A minibinder against ubiquitin-conjugating enzyme E2 2

Target: MSKSKLPTALIRLQREYRELTLDPPDGITAGPVSEDNFYLWEVLIQGPEGTPFEGGIFPAEMRFPKDYPLAPPTMTFLGEMWHPNIYENGKVCISILHPPGADPNGYEKASERWSPVQTVGMILLSVMSMLAAPNDESPANVNAAKMWRDDREAYEKKVREGVRRSLGLDA

Starting binder: MEEEIEFVIERIKNGDPEKAEKLLSRLINLLKKGKVSEEIYDRAEEVVEEMKEKFKGHRYLIYLRFIEQIRRR

Predicted starting complex, target first:
Amino acid sequence: MSKSKLPTALIRLQREYRELTLDPPDGITAGPVSEDNFYLWEVLIQGPEGTPFEGGIFPAEMRFPKDYPLAPPTMTFLGEMWHPNIYENGKVCISILHPPGADPNGYEKASERWSPVQTVGMILLSVMSMLAAPNDESPANVNAAKMWRDDREAYEKKVREGVRRSLGLDA
Amino acid sequence: MEEEIEFVIERIKNGDPEKAEKLLSRLINLLKKGKVSEEIYDRAEEVVEEMKEKFKGHRYLIYLRFIEQIRRR
């Protein structure tokens, strides 16, 4: 009886948490911060192998709007992340997290933007893909994008130094 | 390798919350590098459980789950 009166967002998030727990993507762990707050999740993402993020373990938060899944969540890395598509404050900027809306001068495909059929698992896999393959057409961090484009070796060195700092390897 | 893991576990037990989280990340990375004894996995999971008070809410569960995923590989 009481569950049939829960907000749609909460019912959906509880289902997604169960599914993610039963079949987690490799290198990804995520879940709500408490049973009392399914609208805020903690995330741990392992840096993809073969990228300069390899060996890193990156904590992040996902915040869900009250009208989820009609609107996407936001995702923010909690530690330092040097990446073209991550703002300096850690907020992730990728198309799957952008609501469908005005794009008067762009040709971003609607299938690449948020839609209610997208899941937390799909978002997290998209973030993993973003780490391996930055999109420098609409950078969130202009300096990281310039470095990635103009001096890839320096970009990768800076990312690897951040990974070492995150693991406490700097003396 | 198991000596380095045990050293990191000991530092996690004695560290403040901010340093402990970096050490947990290092622990996970070390566990992924190769096979370790079941006793080492047990100790790793124990230290995460002991850190409940340092990780308010269920944050320790995320680290514990990650270690369990590694253990099963």

The site on the enzyme centers on a sheet whose strands present hydrophobic L44 and I57 among polar T29, E42 and Q46. A loop carrying P24 and D26 borders it, as does the C-terminal stretch around L169. The 73-residue binder meets this surface mainly with its second and fourth helices. All structures here are computed, and every outcome rests on prediction rather than on a measured affinity. Mutations are always in the binder, and each design is compared with the best design so far, initially the starting one.

1. Q69E replaces a fourth-helix glutamine that lies against target P24 and hydrogen-bonds to target T29. The mutation is predicted to render the binder far less sticky, and is dropped. No reliable bound arrangement emerges. Glutamate keeps the shape of glutamine but cannot donate a hydrogen bond and brings negative charge near target D26; either difference could be responsible.

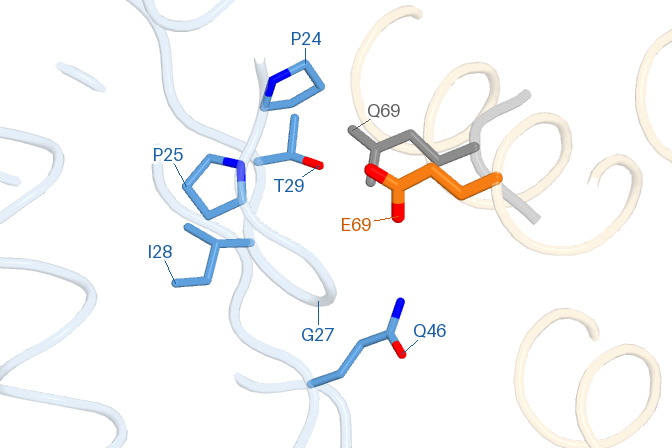
Q69E beside target P24, G27, I28 and T29, with the old side chain gray, the new one orange and target residues blue. The close-ups each come from a single predicted structure, whose polar contacts are dashed; the text follows the consensus of the predictions, so the two can differ.

2. K32H changes a second-helix lysine that touches and hydrogen-bonds to target Q46. What this does to predicted binding is essentially nothing, so the starting design stays. Histidine makes the same contacts, while binder R65 slips off target T29. Target Q46 apparently accepts more than one polar partner.

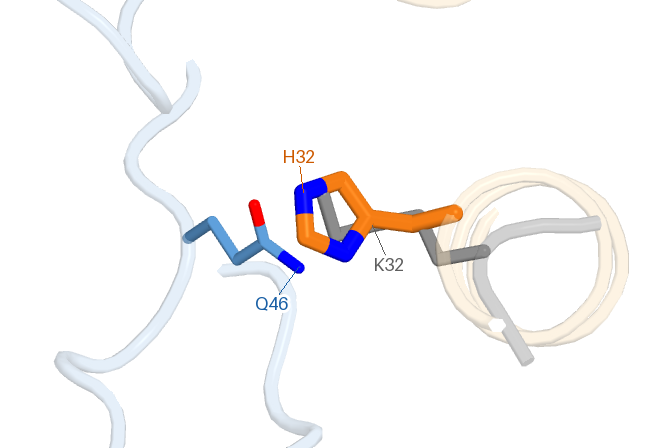
K32H with target Q46.

3. Y63F and F66I alter two fourth-helix aromatics: Y63 rests on target L44, and F66 covers target G27, L44 and I57. They yield a binder expected to grip much less firmly, and neither is kept. Its position on the target is uncertain. Isoleucine may cover the hydrophobic patch less well than a ring, or the tyrosine hydroxyl may matter; the pair cannot tell us which.

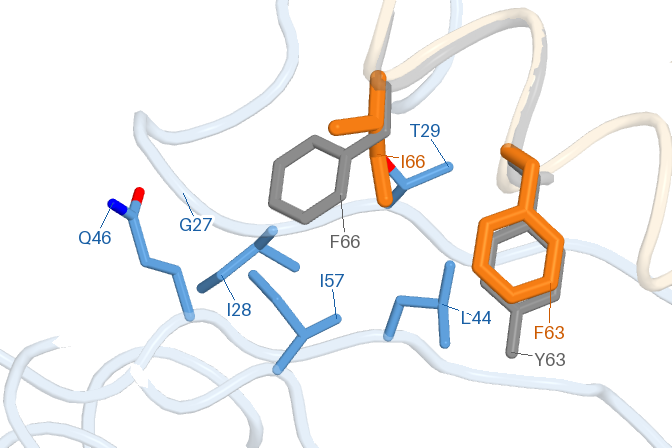
F66I and Y63F, overlaid on the earlier design's pose, with target G27, L44 and I57.

4. I28W and R59D replace a second-helix isoleucine lying on target I57 and a fourth-helix arginine salt-bridged to target E42. In the model they make the binder far less sticky, and both are discarded. No convincing complex forms. Aspartate would face a like charge, and tryptophan may be too large for its space.

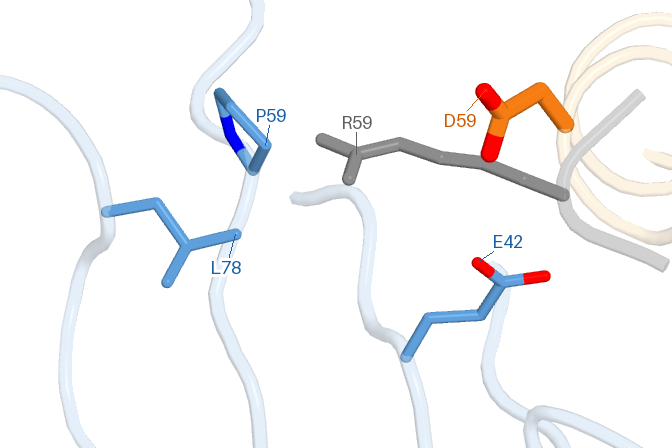
R59D with target E42, P59 and L78.

5. R26V and N29Y act on the second helix, where R26 leans on target L169 and N29 on target G55. Their computed effect is to reduce binding sharply, so the starting design stands. The variant has no dependable placement. Valine lacks the reach of arginine, and tyrosine may crowd a close approach to the glycine.

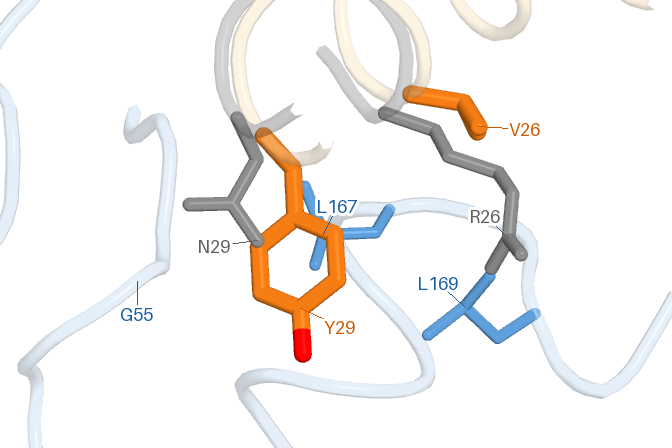
N29Y and R26V with target G55, L167 and L169.

6. R26F and Y63N change the residues touching target L169 and L44, respectively. The resulting binder is predicted to hold the target far more loosely and is set aside. Its binding mode is unresolved. A short, polar asparagine is plausibly a poor cover for leucine, though the lost charge at binder position 26 could also contribute.

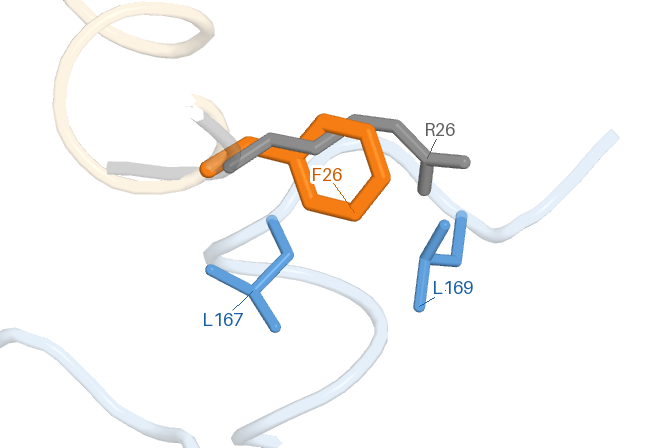
R26F, superposed on the earlier design's pose, with target L167 and L169.

7. N29S and H58V replace the asparagine against target G55 and a loop histidine resting on target P32 and V33. They are predicted to render the binder stickier, and both are carried forward. S29 hydrogen-bonds to the backbone of target G55, while V58 finds no lasting partner. Binder K22 now reaches target S166, and R65 no longer leans on target T29. A small hydroxyl seems well suited to exposed backbone, although the credit belongs to the pair.

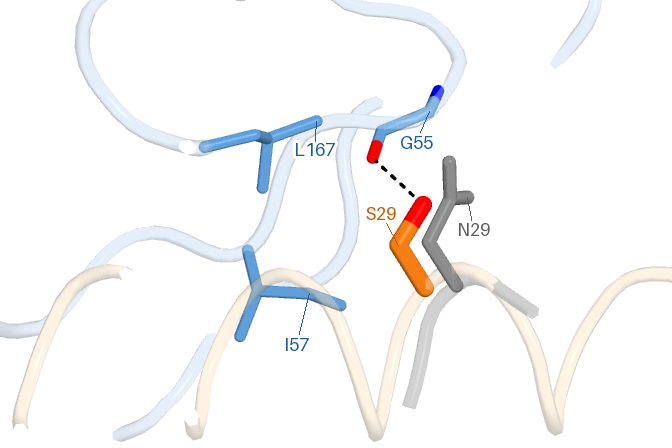
N29S with target G55, I57 and L167.

8. S25F and R65A replace a second-helix serine touching target I57 and a fourth-helix arginine hydrogen-bonded to target Y17, T21 and T29. What they do to modelled binding is weaken it greatly, and design 7 remains the best so far. F25 spreads across target L44, I57 and P59, while A65 only grazes target T29. Some contacts appear elsewhere, but binder K22, I62 and Q69 stop resting on target S166, E42 and P24, respectively. The large ring may shift the binder's seating, though its effect cannot be separated from that of R65A.

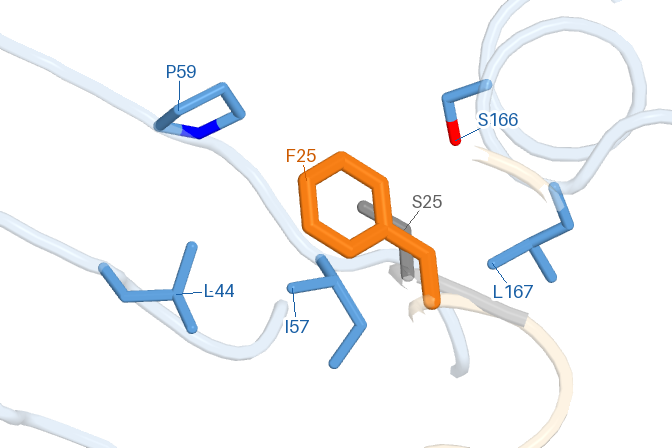
S25F with target L44, I57, P59 and S166.

9. R26T and Q69A shorten the arginine on target L169 and the glutamine that touches target P24 and hydrogen-bonds to target T29 and the backbone of target I28. They yield a binder with a much weaker predicted grip, and are not retained. No trustworthy complex is found. Alanine cannot replace the amide's hydrogen bonds, and threonine may fall short of the leucine.

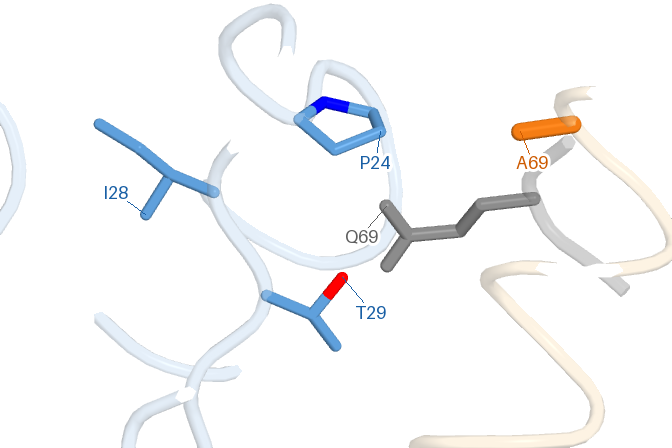
Q69A with target P24, I28 and T29.

10. K22Q and S25I change second-helix residues that touch target S166 and I57, respectively. The pair makes the binder less sticky in the prediction, leaving design 7 in place. Q22 hydrogen-bonds to the backbone of target R165 and lies along target L167 and G168; I25 meets target I57 and P59. Binder R65 gains target G31, but R26 loses target L169. That loss may matter, as may isoleucine's branching next to the helix backbone, but the contacts give no clear explanation.

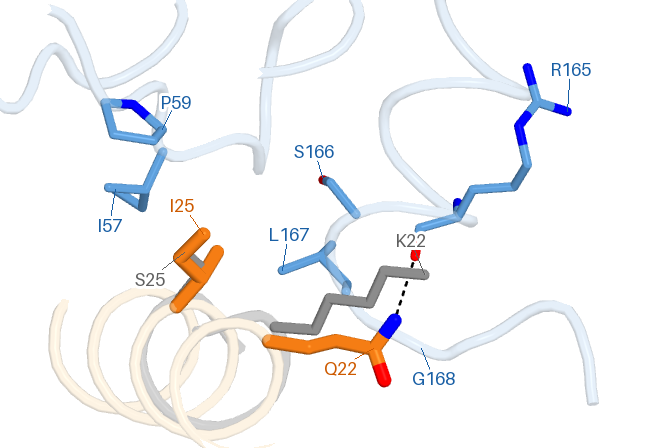
K22Q and S25I with target I57, P59 and R165 through G168.

11. R26G and Y63I replace the side chains lying on target L169 and L44, respectively. The expected effect on binding is a steep decline, and both are dropped. The binder cannot be placed with confidence. Glycine offers no side chain and tends to destabilize helices, while isoleucine may not substitute for a flat ring.

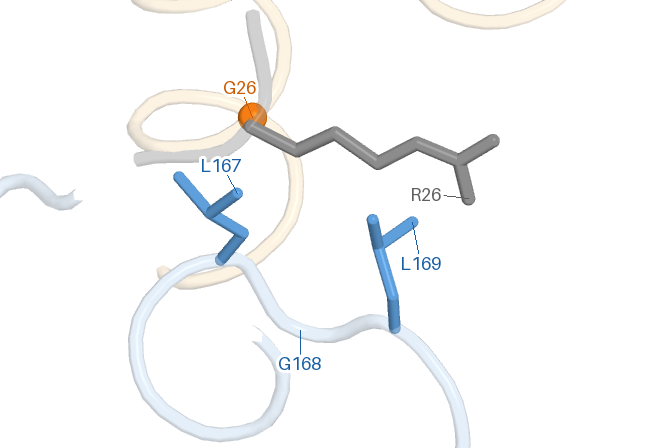
R26G with target L167, G168 and L169.

12. R65Y and Q69V alter neighbors on the fourth helix: R65 hydrogen-bonds to target Y17, T21 and T29, and Q69 to target I28 and T29. They give a binder computed to grip far less firmly, so design 7 stands. No reliable binding mode appears. As with glutamate and alanine, valine at binder position 69 lacks a side-chain hydrogen-bond donor, which may be enough to explain the result.

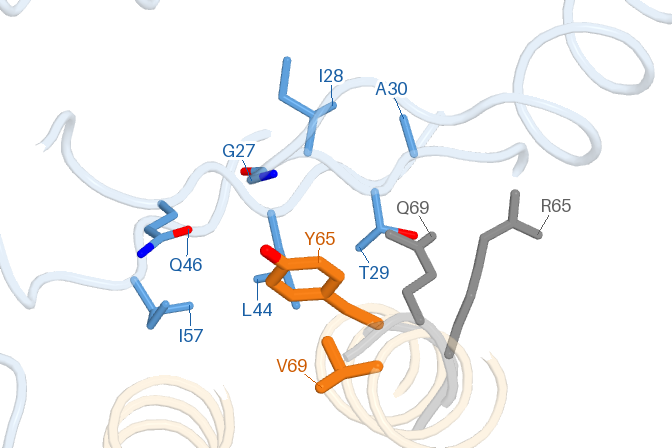
R65Y and Q69V, overlaid on the earlier design's pose, with target G27 through A30, L44 and Q46.

13. I28K and I62Y replace the isoleucine on target I57 and a fourth-helix isoleucine seated among target T29, A30, E42 and L44. They are predicted to leave the binder far less sticky, and neither is kept. The model settles on no credible arrangement. Lysine would put charge against a hydrophobic surface, and tyrosine may overfill a snug site.

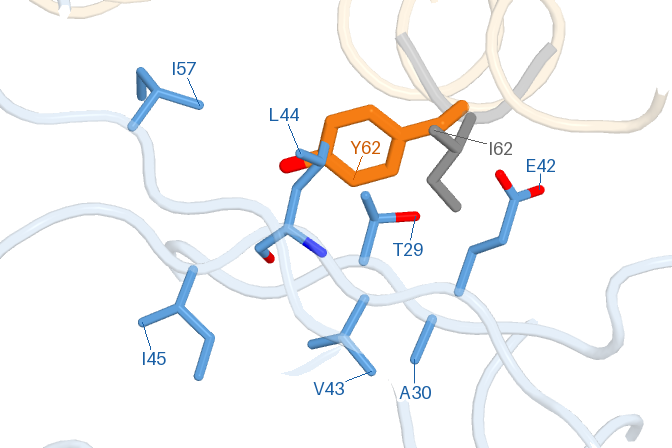
I62Y with target T29, A30, E42 and L44.

14. S25L and K32S change the serine touching target I57 and the lysine that hydrogen-bonds to target Q46 and, in design 7, forms a salt bridge with target D26. What they do to predicted binding is improve it, and both are carried forward. L25 covers target I57 and P59, while S32 only brushes target Q46 and I57. Binder I62 gains target V43, and R65 gains target G31 and P32; K22 leaves target S166, and F66 leaves target G27 and I57. Leucine may fit where phenylalanine and isoleucine fit less well, but each comes with a different second mutation.

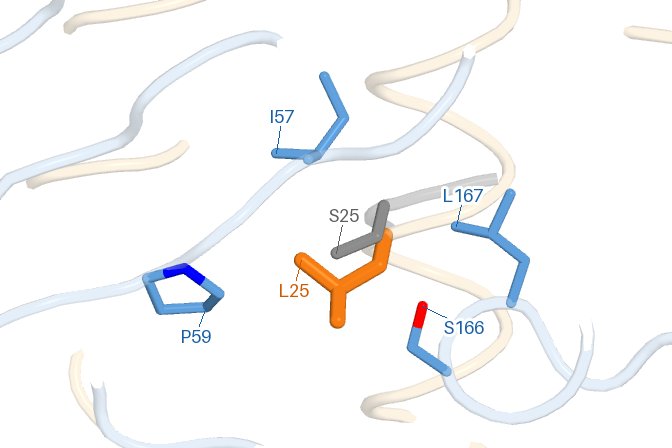
S25L with target I57, P59, S166 and L167.

15. L25A and L61N replace the leucine on target I57 and P59 and a fourth-helix leucine that only skims target P32, V33 and E42. They yield a binder expected to grip less firmly, and design 14 stays the best so far. A25 scarcely reaches the target, and N61 just brushes target E42. Binder R65 trades its hydrogen bond to target P32 for contact with target T29. Lost hydrophobic cover at position 25 is a likely cause, though L61N may contribute.

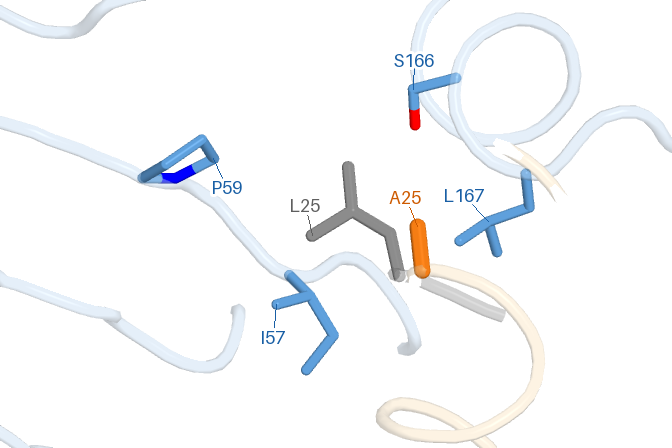
L25A with target I57, P59, S166 and L167.

16. L61N and Q69Y change the same peripheral leucine and the glutamine that hydrogen-bonds to target I28 and T29. Together they render the modelled binder less sticky, and both are discarded. Y69 still touches target P24 but makes neither hydrogen bond, and N61 remains marginal. Binder I62 gains a backbone hydrogen bond to target E42, while R59 stops resting against that residue. The result again suggests a need for the glutamine amide, although L61N is not tested alone.

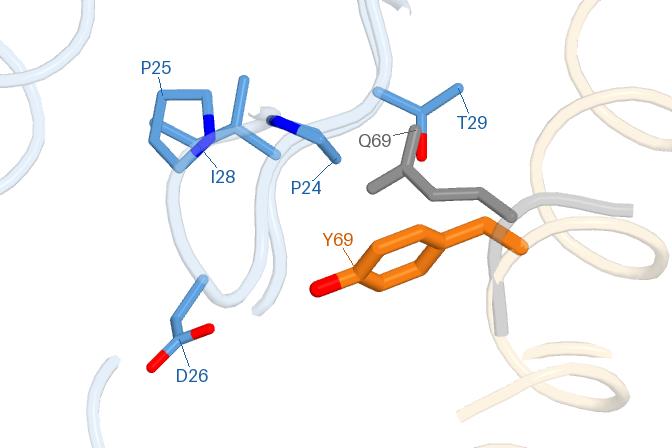
Q69Y with target P24, D26, I28 and T29.

17. R65E reverses the charge of an arginine that now hydrogen-bonds to target Y17 and the backbone of target P32, lies on target G31 and P32, and forms a salt bridge with target E42. Its computed effect is to strengthen binding, and it is kept. E65 makes only glancing contact with target Y17, T21 and T29. Binder S32 now hydrogen-bonds to target Q46, and V58 pairs backbone to backbone with target V33 and touches target S34. Binder R59, I62 and Q69 give up some packing. Glutamate's own contacts do not explain the gain; removing the arginine may let the binder settle differently.

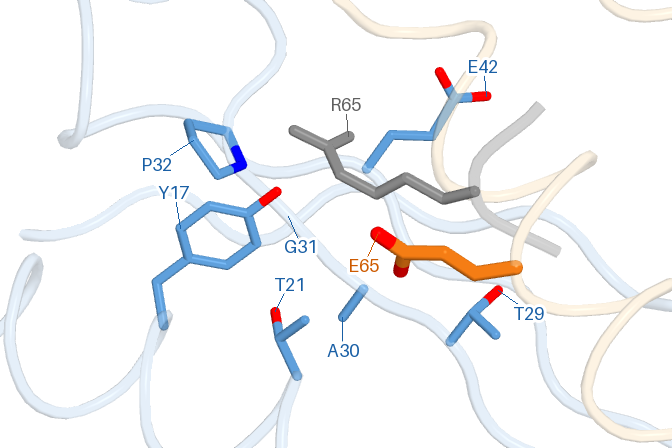
R65E with target Y17, T21, T29, P32 and E42.

Design 17 is the best overall. It carries S25L, N29S, K32S, H58V and R65E, forms a confidently modelled interface, and is predicted to bind far better than the starting design.

Final binder: MEEEIEFVIERIKNGDPEKAEKLLLRLISLLSKGKVSEEIYDRAEEVVEEMKEKFKGVRYLIYLEFIEQIRRR

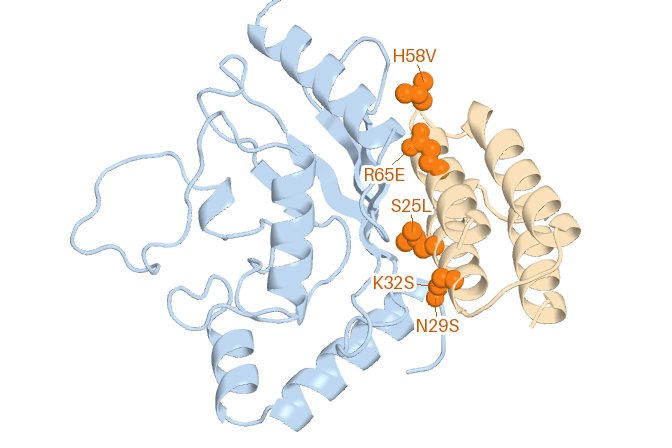
The final complex, with the target pale blue, the binder pale orange and side chains that differ from the start as orange spheres.

The predictions favor a closely fitted hydrophobic center. Binder I62, Y63 and F66 cover target L44 and its surroundings, while binder L25 and I28 rest on target I57. Aromatics appear to suit positions 63 and 66, and medium-sized aliphatic side chains positions 25, 28 and 62. These preferences are inferred from paired mutations.

Around that center, the favored design places polar groups precisely. Binder Q69 has the clearest support: it hydrogen-bonds to the backbone of target P25, G27 and I28, and every design replacing it fares worse. Binder S29 bonds to the backbone of target G55, and a small or moderate polar residue at position 32 can serve target Q46. Binder R59 and R73 complement target E42 and D26, the long side chains of K22 and R26 reach the target's C-terminal stretch, and the backbone at position 58 pairs with target V33. Position 65 does better with glutamate than arginine, despite making little contact.

The predictions argue against an acid at binder position 69. More tentatively, they disfavor an acid at 59, replacing R26 or Y63, charge at 28, asparagine at 61, and bulky rings at 25, 28, 29 or 62.